Interviewer: The target is a bacterial HEAT repeat domain-containing protein, with this sequence: MTDSEIVNSKLLQDANIIVNNIYDLVNTKEAYPEAIHVLIGLIEEINDFNIKQGIVRALTVKEAKGKANYTLLKEYNKYNKSFSPQIESYCWAIGNAFTVIIQNNDFEDILEIIQDKQNGISRQMFIMALAKLPKRKMEAEDSLIDLLDDEAVILQTLYTLSRYKAQKAIPKIEMLLKNSNPFIQKVAQKSLAKFK

The starting design is a 91-residue minibinder: MTIDELEYDVYEAMVEMIFELDEDPNIKSLEKLKKKLKKARKTAMKELEKEKKKGKSDEEFIRVIERNIYQFLNGIFYVQERIAGLKREEK

This is the structural model for those sequences.
């Protein structure tokens, strides 16, 4: 049985859901709360990264909040050092899931993830997810300001600092108005506009 | 296509995703962005095939193209999630 067939079979058997492939759940407007625990249980058994990413994308829903968090962080930490563009994309998708499912008790794990430069671009959406935890602003602020020096994540860092309205960041964001990269200049200007 | 041009397209897409559409998304604008991302990914896939057929292909350029193909794919799925979320709110 292929990994796609394993997922389809378990969704039918354990959730009474018929799909042609996992991406039917990614694209549906219908809720599938009965699938959430099935998908959490499957993701560690699946080897095909296209199917694994489909599971992560299907878990990128409010119904997975608090249920998928531990397992997705475990998956991230298993693969986060890979040089494979496909596996990097899978890890990026996990960060993207956290923009939807993040809880306050994820903060310390996410802060550790974003501080590790070896995690590369897969940190991008974890940084944006921190914007959903405004009560943790003071604890994150200095790390985010330091990340303005990291071109792999600078756009997402600017986003979250602007959402926090982090006044402490303003002098460093203003220095970016003179950055040699015109996209960074443009985003710094847009970010500063949001402080007003 | 150069490495700089390809990275320029990725940055443009990220800016559109993060700052232009995040605050006031609508299905029409998201569908337009999705089509743009699909076109960019298809173009990058053609550039990858073109580079692989050269007698002296540039391995670093191949790696950059492959990463960007996956970054466009990430963007497509991000936009699809936003469209699906908006449709669920309509129900």
């Amino acid at each position: 049985m292929t990994d796609s067939e394993i997922v389809n079979s378990k969704l039918l058997q354990d959730a009474n859901i018929i799909v042609n492939n996992i991406y039917d759940l990614v694209n549906t407007k219908e809720a599938y709360p009965e699938a959430i625990h099935v998908l959490i249980g499957l993701i560690e058994e699946i080897n095909d990264f296209n199917i694994k990413q489909g599971i992560v994308r299907a878990l990128t829903v409010k119904e997975a909040k608090g249920k998928a968090n531990y397992t997705l962080l475990k998956e991230y930490n298993k693969y986060n050092k890979s040089f494979s563009p496909q596996i990097e994309s899978y890890c990026w998708a996990i960060g993207n899931a956290f923009t939807v499912i993040i809880q306050n008790n994820d903060f310390e794990d996410i802060l550790e993830i974003i501080q590790d430069k070896q995690n590369g671009i897969s940190r991008q959406m974890f940084i944006m997810a921190l914007a959903k935890l405004p009560k943790r602003k003071m604890e994150a602020e200095d790390s985010l300001i330091d990340l303005l020096d990291d071109e792999a994540v600078i756009l997402q860092t600017l986003y979250t600092l602007s959402r926090y309205k982090a006044q402490k960041a303003i002098p460093k964001i203003e220095m970016l108005l003179k950055n040699s990269n015109p996209f960074i200049q443009k985003v710094a200007q847009k970010s500063l506009a949001k402080f007003k | 296509m150069t490495i700089d041009e390809l990275e320029y397209d990725v940055y443009e897409a990220m800016v559109e995703m993060i700052f232009e559409l995040d605050e006031d998304p609508n299905i029409k604008s998201l569908e337009k962005l999705k089509k743009k991302l699909k076109k960019a990914r298809k173009t990058a896939m053609k550039e990858l095939e073109k580079e692989k057929k050269k007698g002296k292909s540039d391995e670093e350029f191949i790696r950059v193209i492959e990463r960007n193909i996956y970054q466009f794919l990430n963007g497509i799925f991000y936009v699809q999630e936003r469209i699906a979320g908006l449709k669920r709110e309509e129900k």

Where do they meet?

Designer: Binder helix 1 lies against target L155, Y159, F183 and V187. Binder helix 3 runs across target P85, S89, W92, M125 and R57. Every structure and outcome we discuss is computed, not measured.

Interviewer: What does R67P+L73F do to the binder?

Designer: Predicted binding is greatly reduced. Both positions are in helix 3. R67 rests on target P85 and forms a salt bridge with target E88, whereas proline keeps no steady contact and may also distort the helix. Position 73 only grazes the target with either side chain, so proline is the likelier cause.

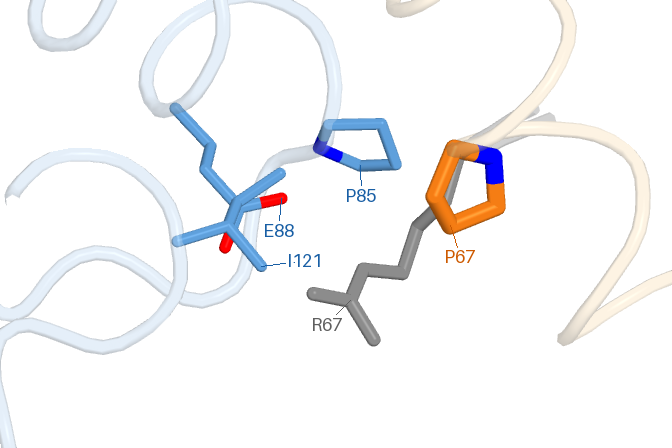
R67P near target P85, E88 and I121, with the old side chain in gray, the new one in orange and target residues in blue. Each close-up shows one of several predicted models, with close polar atoms joined by dashes; the discussion ignores those that don't recur across predictions.

Interviewer: And R67M+N74V?

Designer: Computed binding goes down sharply. Methionine also gives up the bridge to target E88. Further along helix 3, N74 hydrogen-bonds to target S89 and sits against W92, but valine keeps only the W92 contact. Either lost polar interaction could matter.

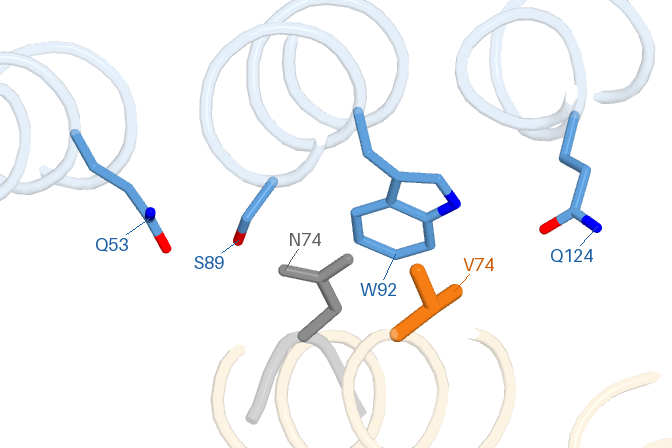
N74V with target Q53, S89, W92 and Q124.

Interviewer: How does I18V+F77K fare?

Designer: It is predicted to be harmful. In helix 1, the smaller V18 stays against target M128 and Y159, trading Q156 for L155. In helix 3, F77 lies against target Y23 and R57, while lysine leaves Y23 and hydrogen-bonds to Q53. Placing a positive charge beside that arginine may cost more than the bond repays.

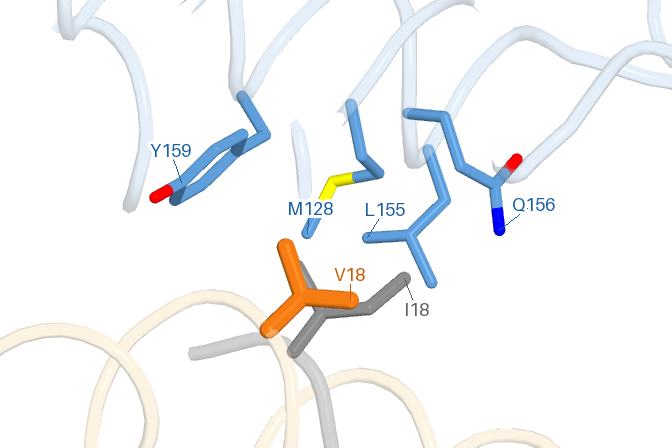
I18V among target M128, L155, Q156 and Y159.

Interviewer: What about E12D+F77L?

Designer: Predicted binding is essentially unchanged, so the parent sequence stays. Leucine preserves the contacts with target Y23 and R57, suggesting that position 77 can manage with a nonpolar side chain that has no ring. In helix 1, D12 exchanges contact with target F183 for a salt bridge to K186.

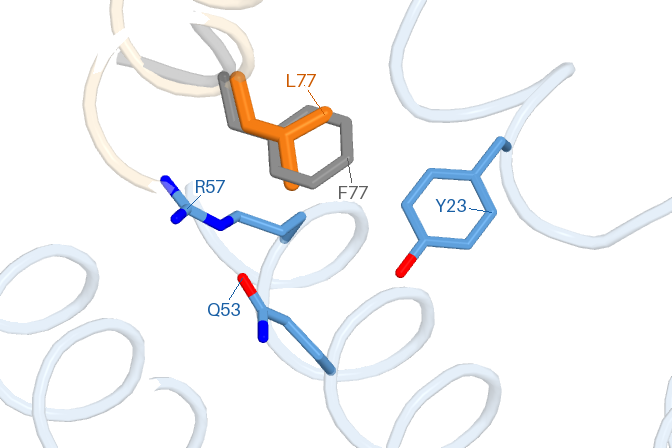
F77L beside target Y23, Q53 and R57.

Interviewer: What happens with M14V+Y70N?

Designer: Computed binding goes down. In helix 1, M14 reaches target L155, but valine has no lasting contact. In helix 3, the Y70 ring covers target P85, Q86 and S89, while asparagine touches only P85. Both substitutions shorten a side chain, and the lost surface coverage probably explains the result.

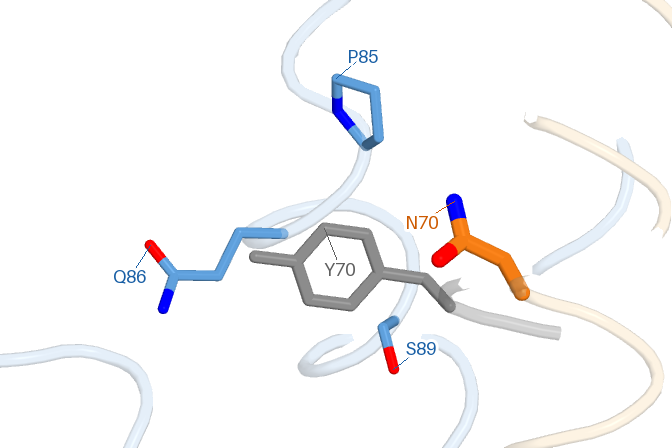
Y70N with target P85, Q86 and S89.

Interviewer: How about E66I+N74L?

Designer: The pair is predicted to be harmful. Position 66 in helix 3 touches target P85 either way. Leucine at 74 still fits against target S89 and W92 but cannot hydrogen-bond to the serine, which hints that filling the space is not enough.

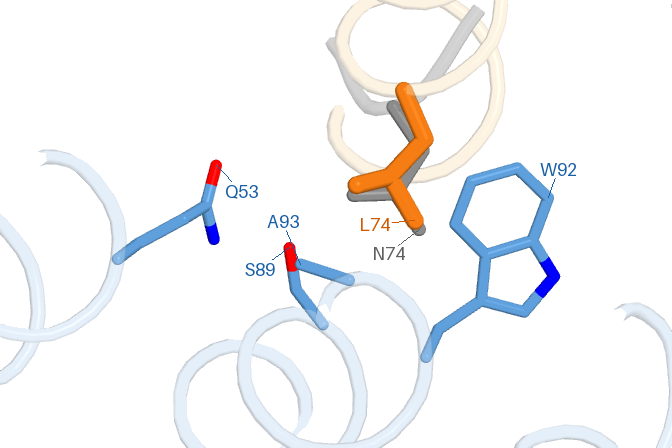
N74L near target Q53, S89, W92 and A93.

Interviewer: What comes of I18V+F19Y?

Designer: This variant is predicted to be harmless, with no clear gain, and is not kept. V18 loses target Q156. Its neighbor Y19 retains the ring contacts with target Y159, V187 and K190, and adds hydrogen bonding to the backbone at L155 and Y159. That points toward F77K as the earlier problem, unless tyrosine is offsetting a cost of valine here.

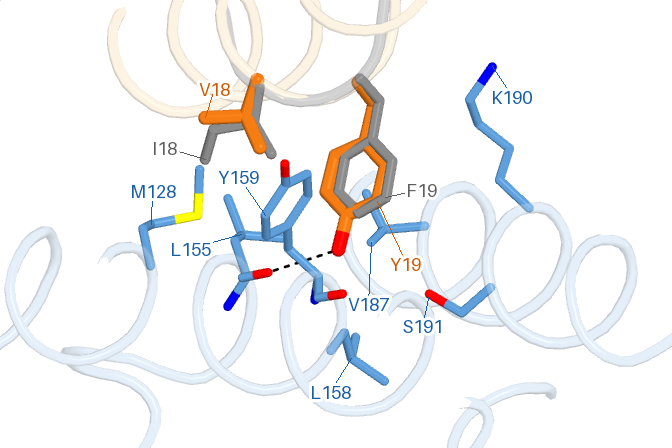
F19Y+I18V with target M128, L155, L158, Y159, V187, K190 and S191.

Interviewer: And D22R+R67W?

Designer: Predicted binding is reduced. At the end of helix 1, R22 still hydrogen-bonds to target Y159, but reversing the charge removes the salt bridge to target R163. W67 touches target I121 and hydrogen-bonds to E88, without arginine's charge pairing. The lost electrostatic attraction is a plausible cause.

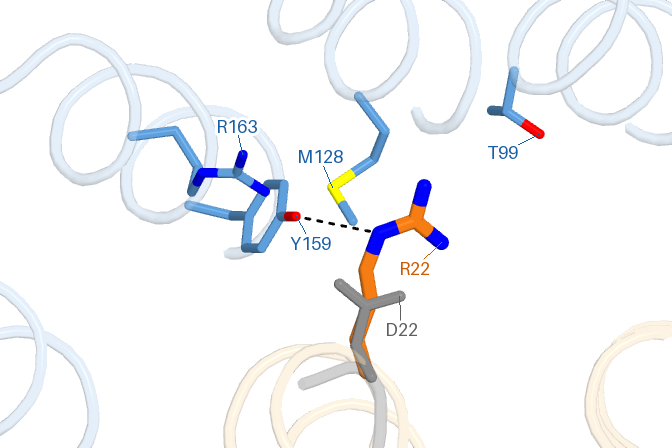
D22R near target T99, M128, Y159 and R163.

Interviewer: What does E20K+N74T do?

Designer: Computed binding goes down by a large margin. E20 in helix 1 only brushes target K186 and K190, though a lysine there might be repelled by them. Threonine at 74 is polar, yet it keeps only target W92 and misses S89. Every replacement of N74 so far loses that hydrogen bond and fares worse, although each comes with another substitution. The parent sequence is still the starting design.

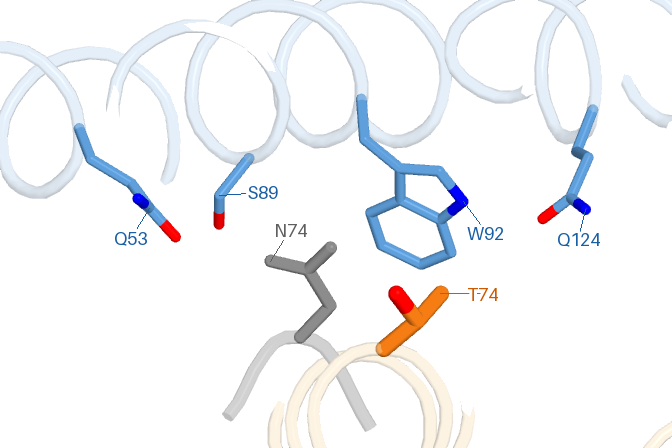
N74T with target Q53, S89, W92 and Q124.

Interviewer: How does R63F+Y78F turn out?

Designer: Predicted binding is improved, and this becomes the parent sequence. Both sit in helix 3. R63 has no steady partner, whereas phenylalanine settles against target P85, and aromatic rings pack well on proline. F78 keeps tyrosine's contact with target M125, a nonpolar partner with little use for a hydroxyl. Helix 1 contacts also shift, with binder L21 reaching target M128, so neither substitution can take the credit alone.

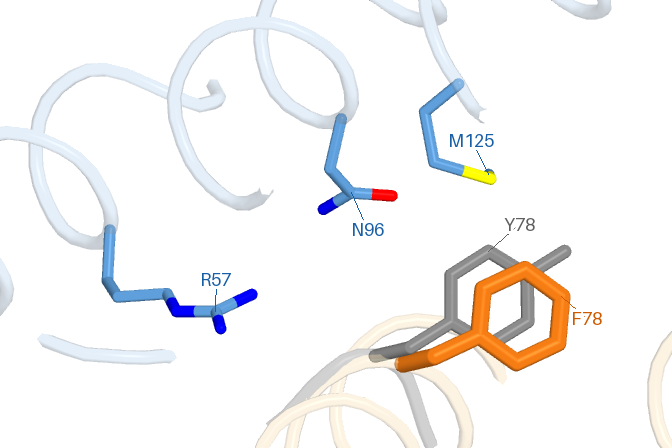
Y78F near target R57, N96 and M125.

Interviewer: From there, what about E12H+F63D?

Designer: Against the new parent sequence, it is predicted to be harmful. Histidine touches target F183 just as glutamate does, but the short, charged D63 loses target P85. That fits a useful role for the F63 ring, although binder Y11 and V15 also lose contacts.

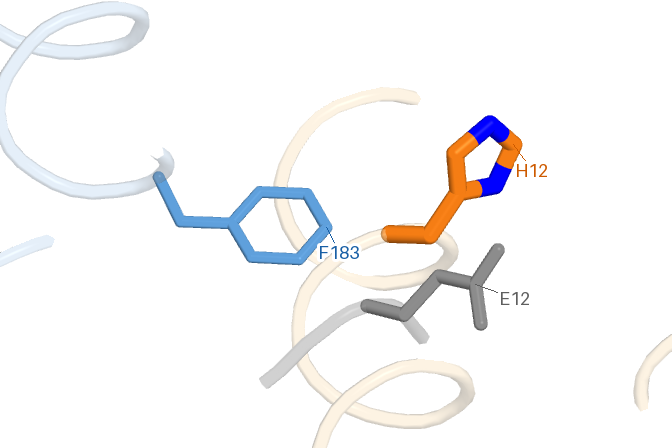
E12H beside target F183.

Interviewer: And Q71R+K91I?

Designer: Computed binding holds roughly level, and neither is carried forward. Position 71 in helix 3 meets target I121 with either long side chain. At the binder's tail, K91 now only skims target K29 and isoleucine has no steady contact, so there seems little to lose.

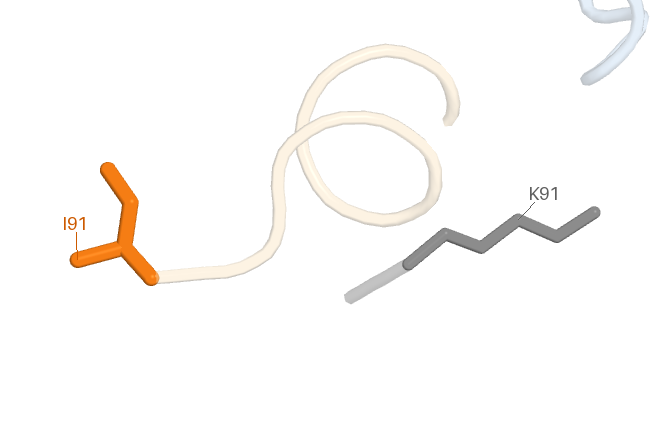
K91I, with the old binder laid onto the new pose and no target residue close enough to be drawn.

Interviewer: What does M14Q do alone?

Designer: It is predicted to be helpful and joins the parent sequence. By this stage, M14 has only glancing contact with target Q124, L155 and Q156. Glutamine has similar reach but ends in an amide, which hydrogen-bonds to both target glutamines. The gain belongs to this substitution, probably because it matches their polarity, which neither methionine nor the earlier valine can do.

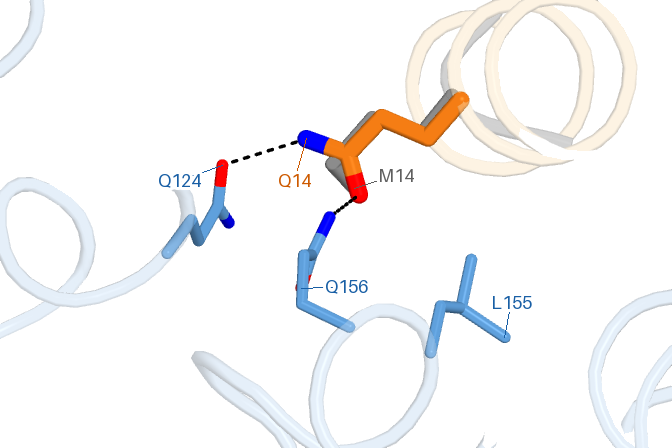
M14Q with target Q124, L155 and Q156.

Interviewer: How about Q80F?

Designer: Predicted binding is about the same, so Q80 stays. This helix 3 position only grazes target N27 before and after. The ring apparently finds no surface to cover.

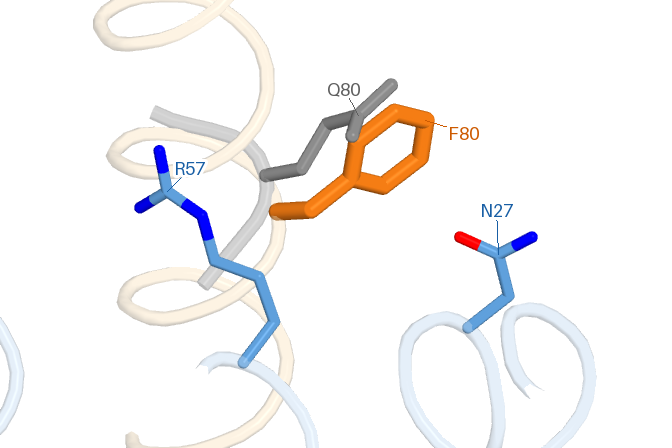
Q80F near target N27 and R57.

Interviewer: What happens with Y11F?

Designer: It is predicted to be harmless but brings no gain, so Y11 remains. In helix 1, phenylalanine loses the hydrogen bond to the backbone of target E151 while staying against L155, F183 and I184. The ring therefore seems to matter more than the hydroxyl.

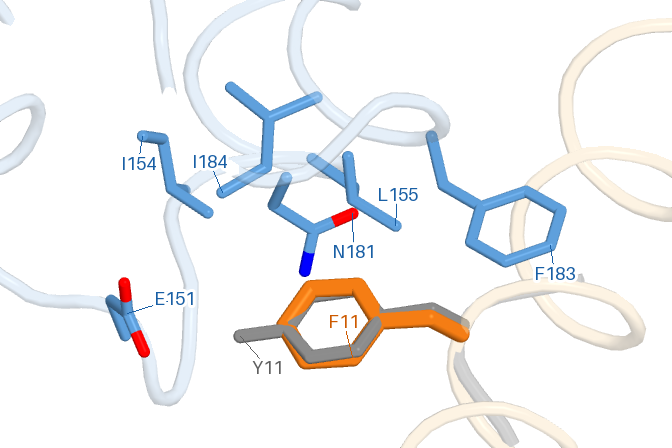
Y11F among target E151, I154, L155, N181, F183 and I184.

Interviewer: And R82Y?

Designer: Computed binding hardly moves, and R82 is retained. Neither side chain at this helix 3 position holds a contact with the target. Binder Q80 gains a hydrogen bond to target N27, without evident benefit.

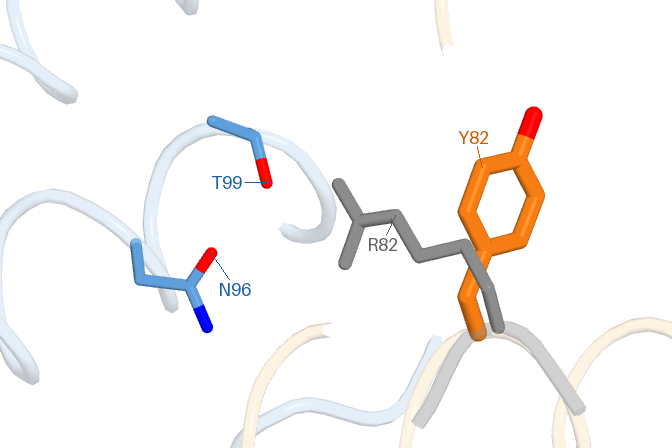
R82Y with target N96 and T99.

Interviewer: Which design comes out best overall?

Designer: The one carrying M14Q+R63F+Y78F. Its predicted binding is improved over the start, and its interface is modelled with confidence. Its sequence is: MTIDELEYDVYEAQVEMIFELDEDPNIKSLEKLKKKLKKARKTAMKELEKEKKKGKSDEEFIFVIERNIYQFLNGIFFVQERIAGLKREEK

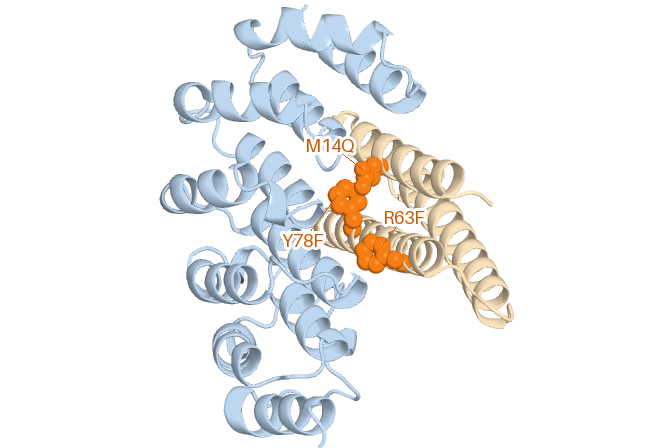
The whole final complex, with the target in pale blue, the binder in pale orange and side chains that differ from the start as orange spheres.

Interviewer: So what does this target want from a binder?

Designer: On helix 1, the predictions favor nonpolar side chains against target L155, Y159, F183 and V187, supplied by the ring at binder position 11, V15 and I18. They also favor glutamine at 14, facing target Q124 and Q156, which is the only gain isolated to one substitution. Acidic D22 and E23 suit the target's nearby lysines.

On helix 3, they favor rings at binder positions 63 and 70 around target P85, arginine at 67 for target E88, and asparagine at 74 for target S89. Nonpolar residues suit 77 and 78, against target R57 and M125. Binder E81 also pairs with target R57 throughout, though no variant tests it.

With the caution that these come from paired substitutions, the predictions argue against proline or loss of charge at 67, replacing N74, shrinking 63 or 70, and positive charges at 20, 22 or 77. Adding rings at 80 or 82, which have little or no contact with the target, brings no predicted benefit.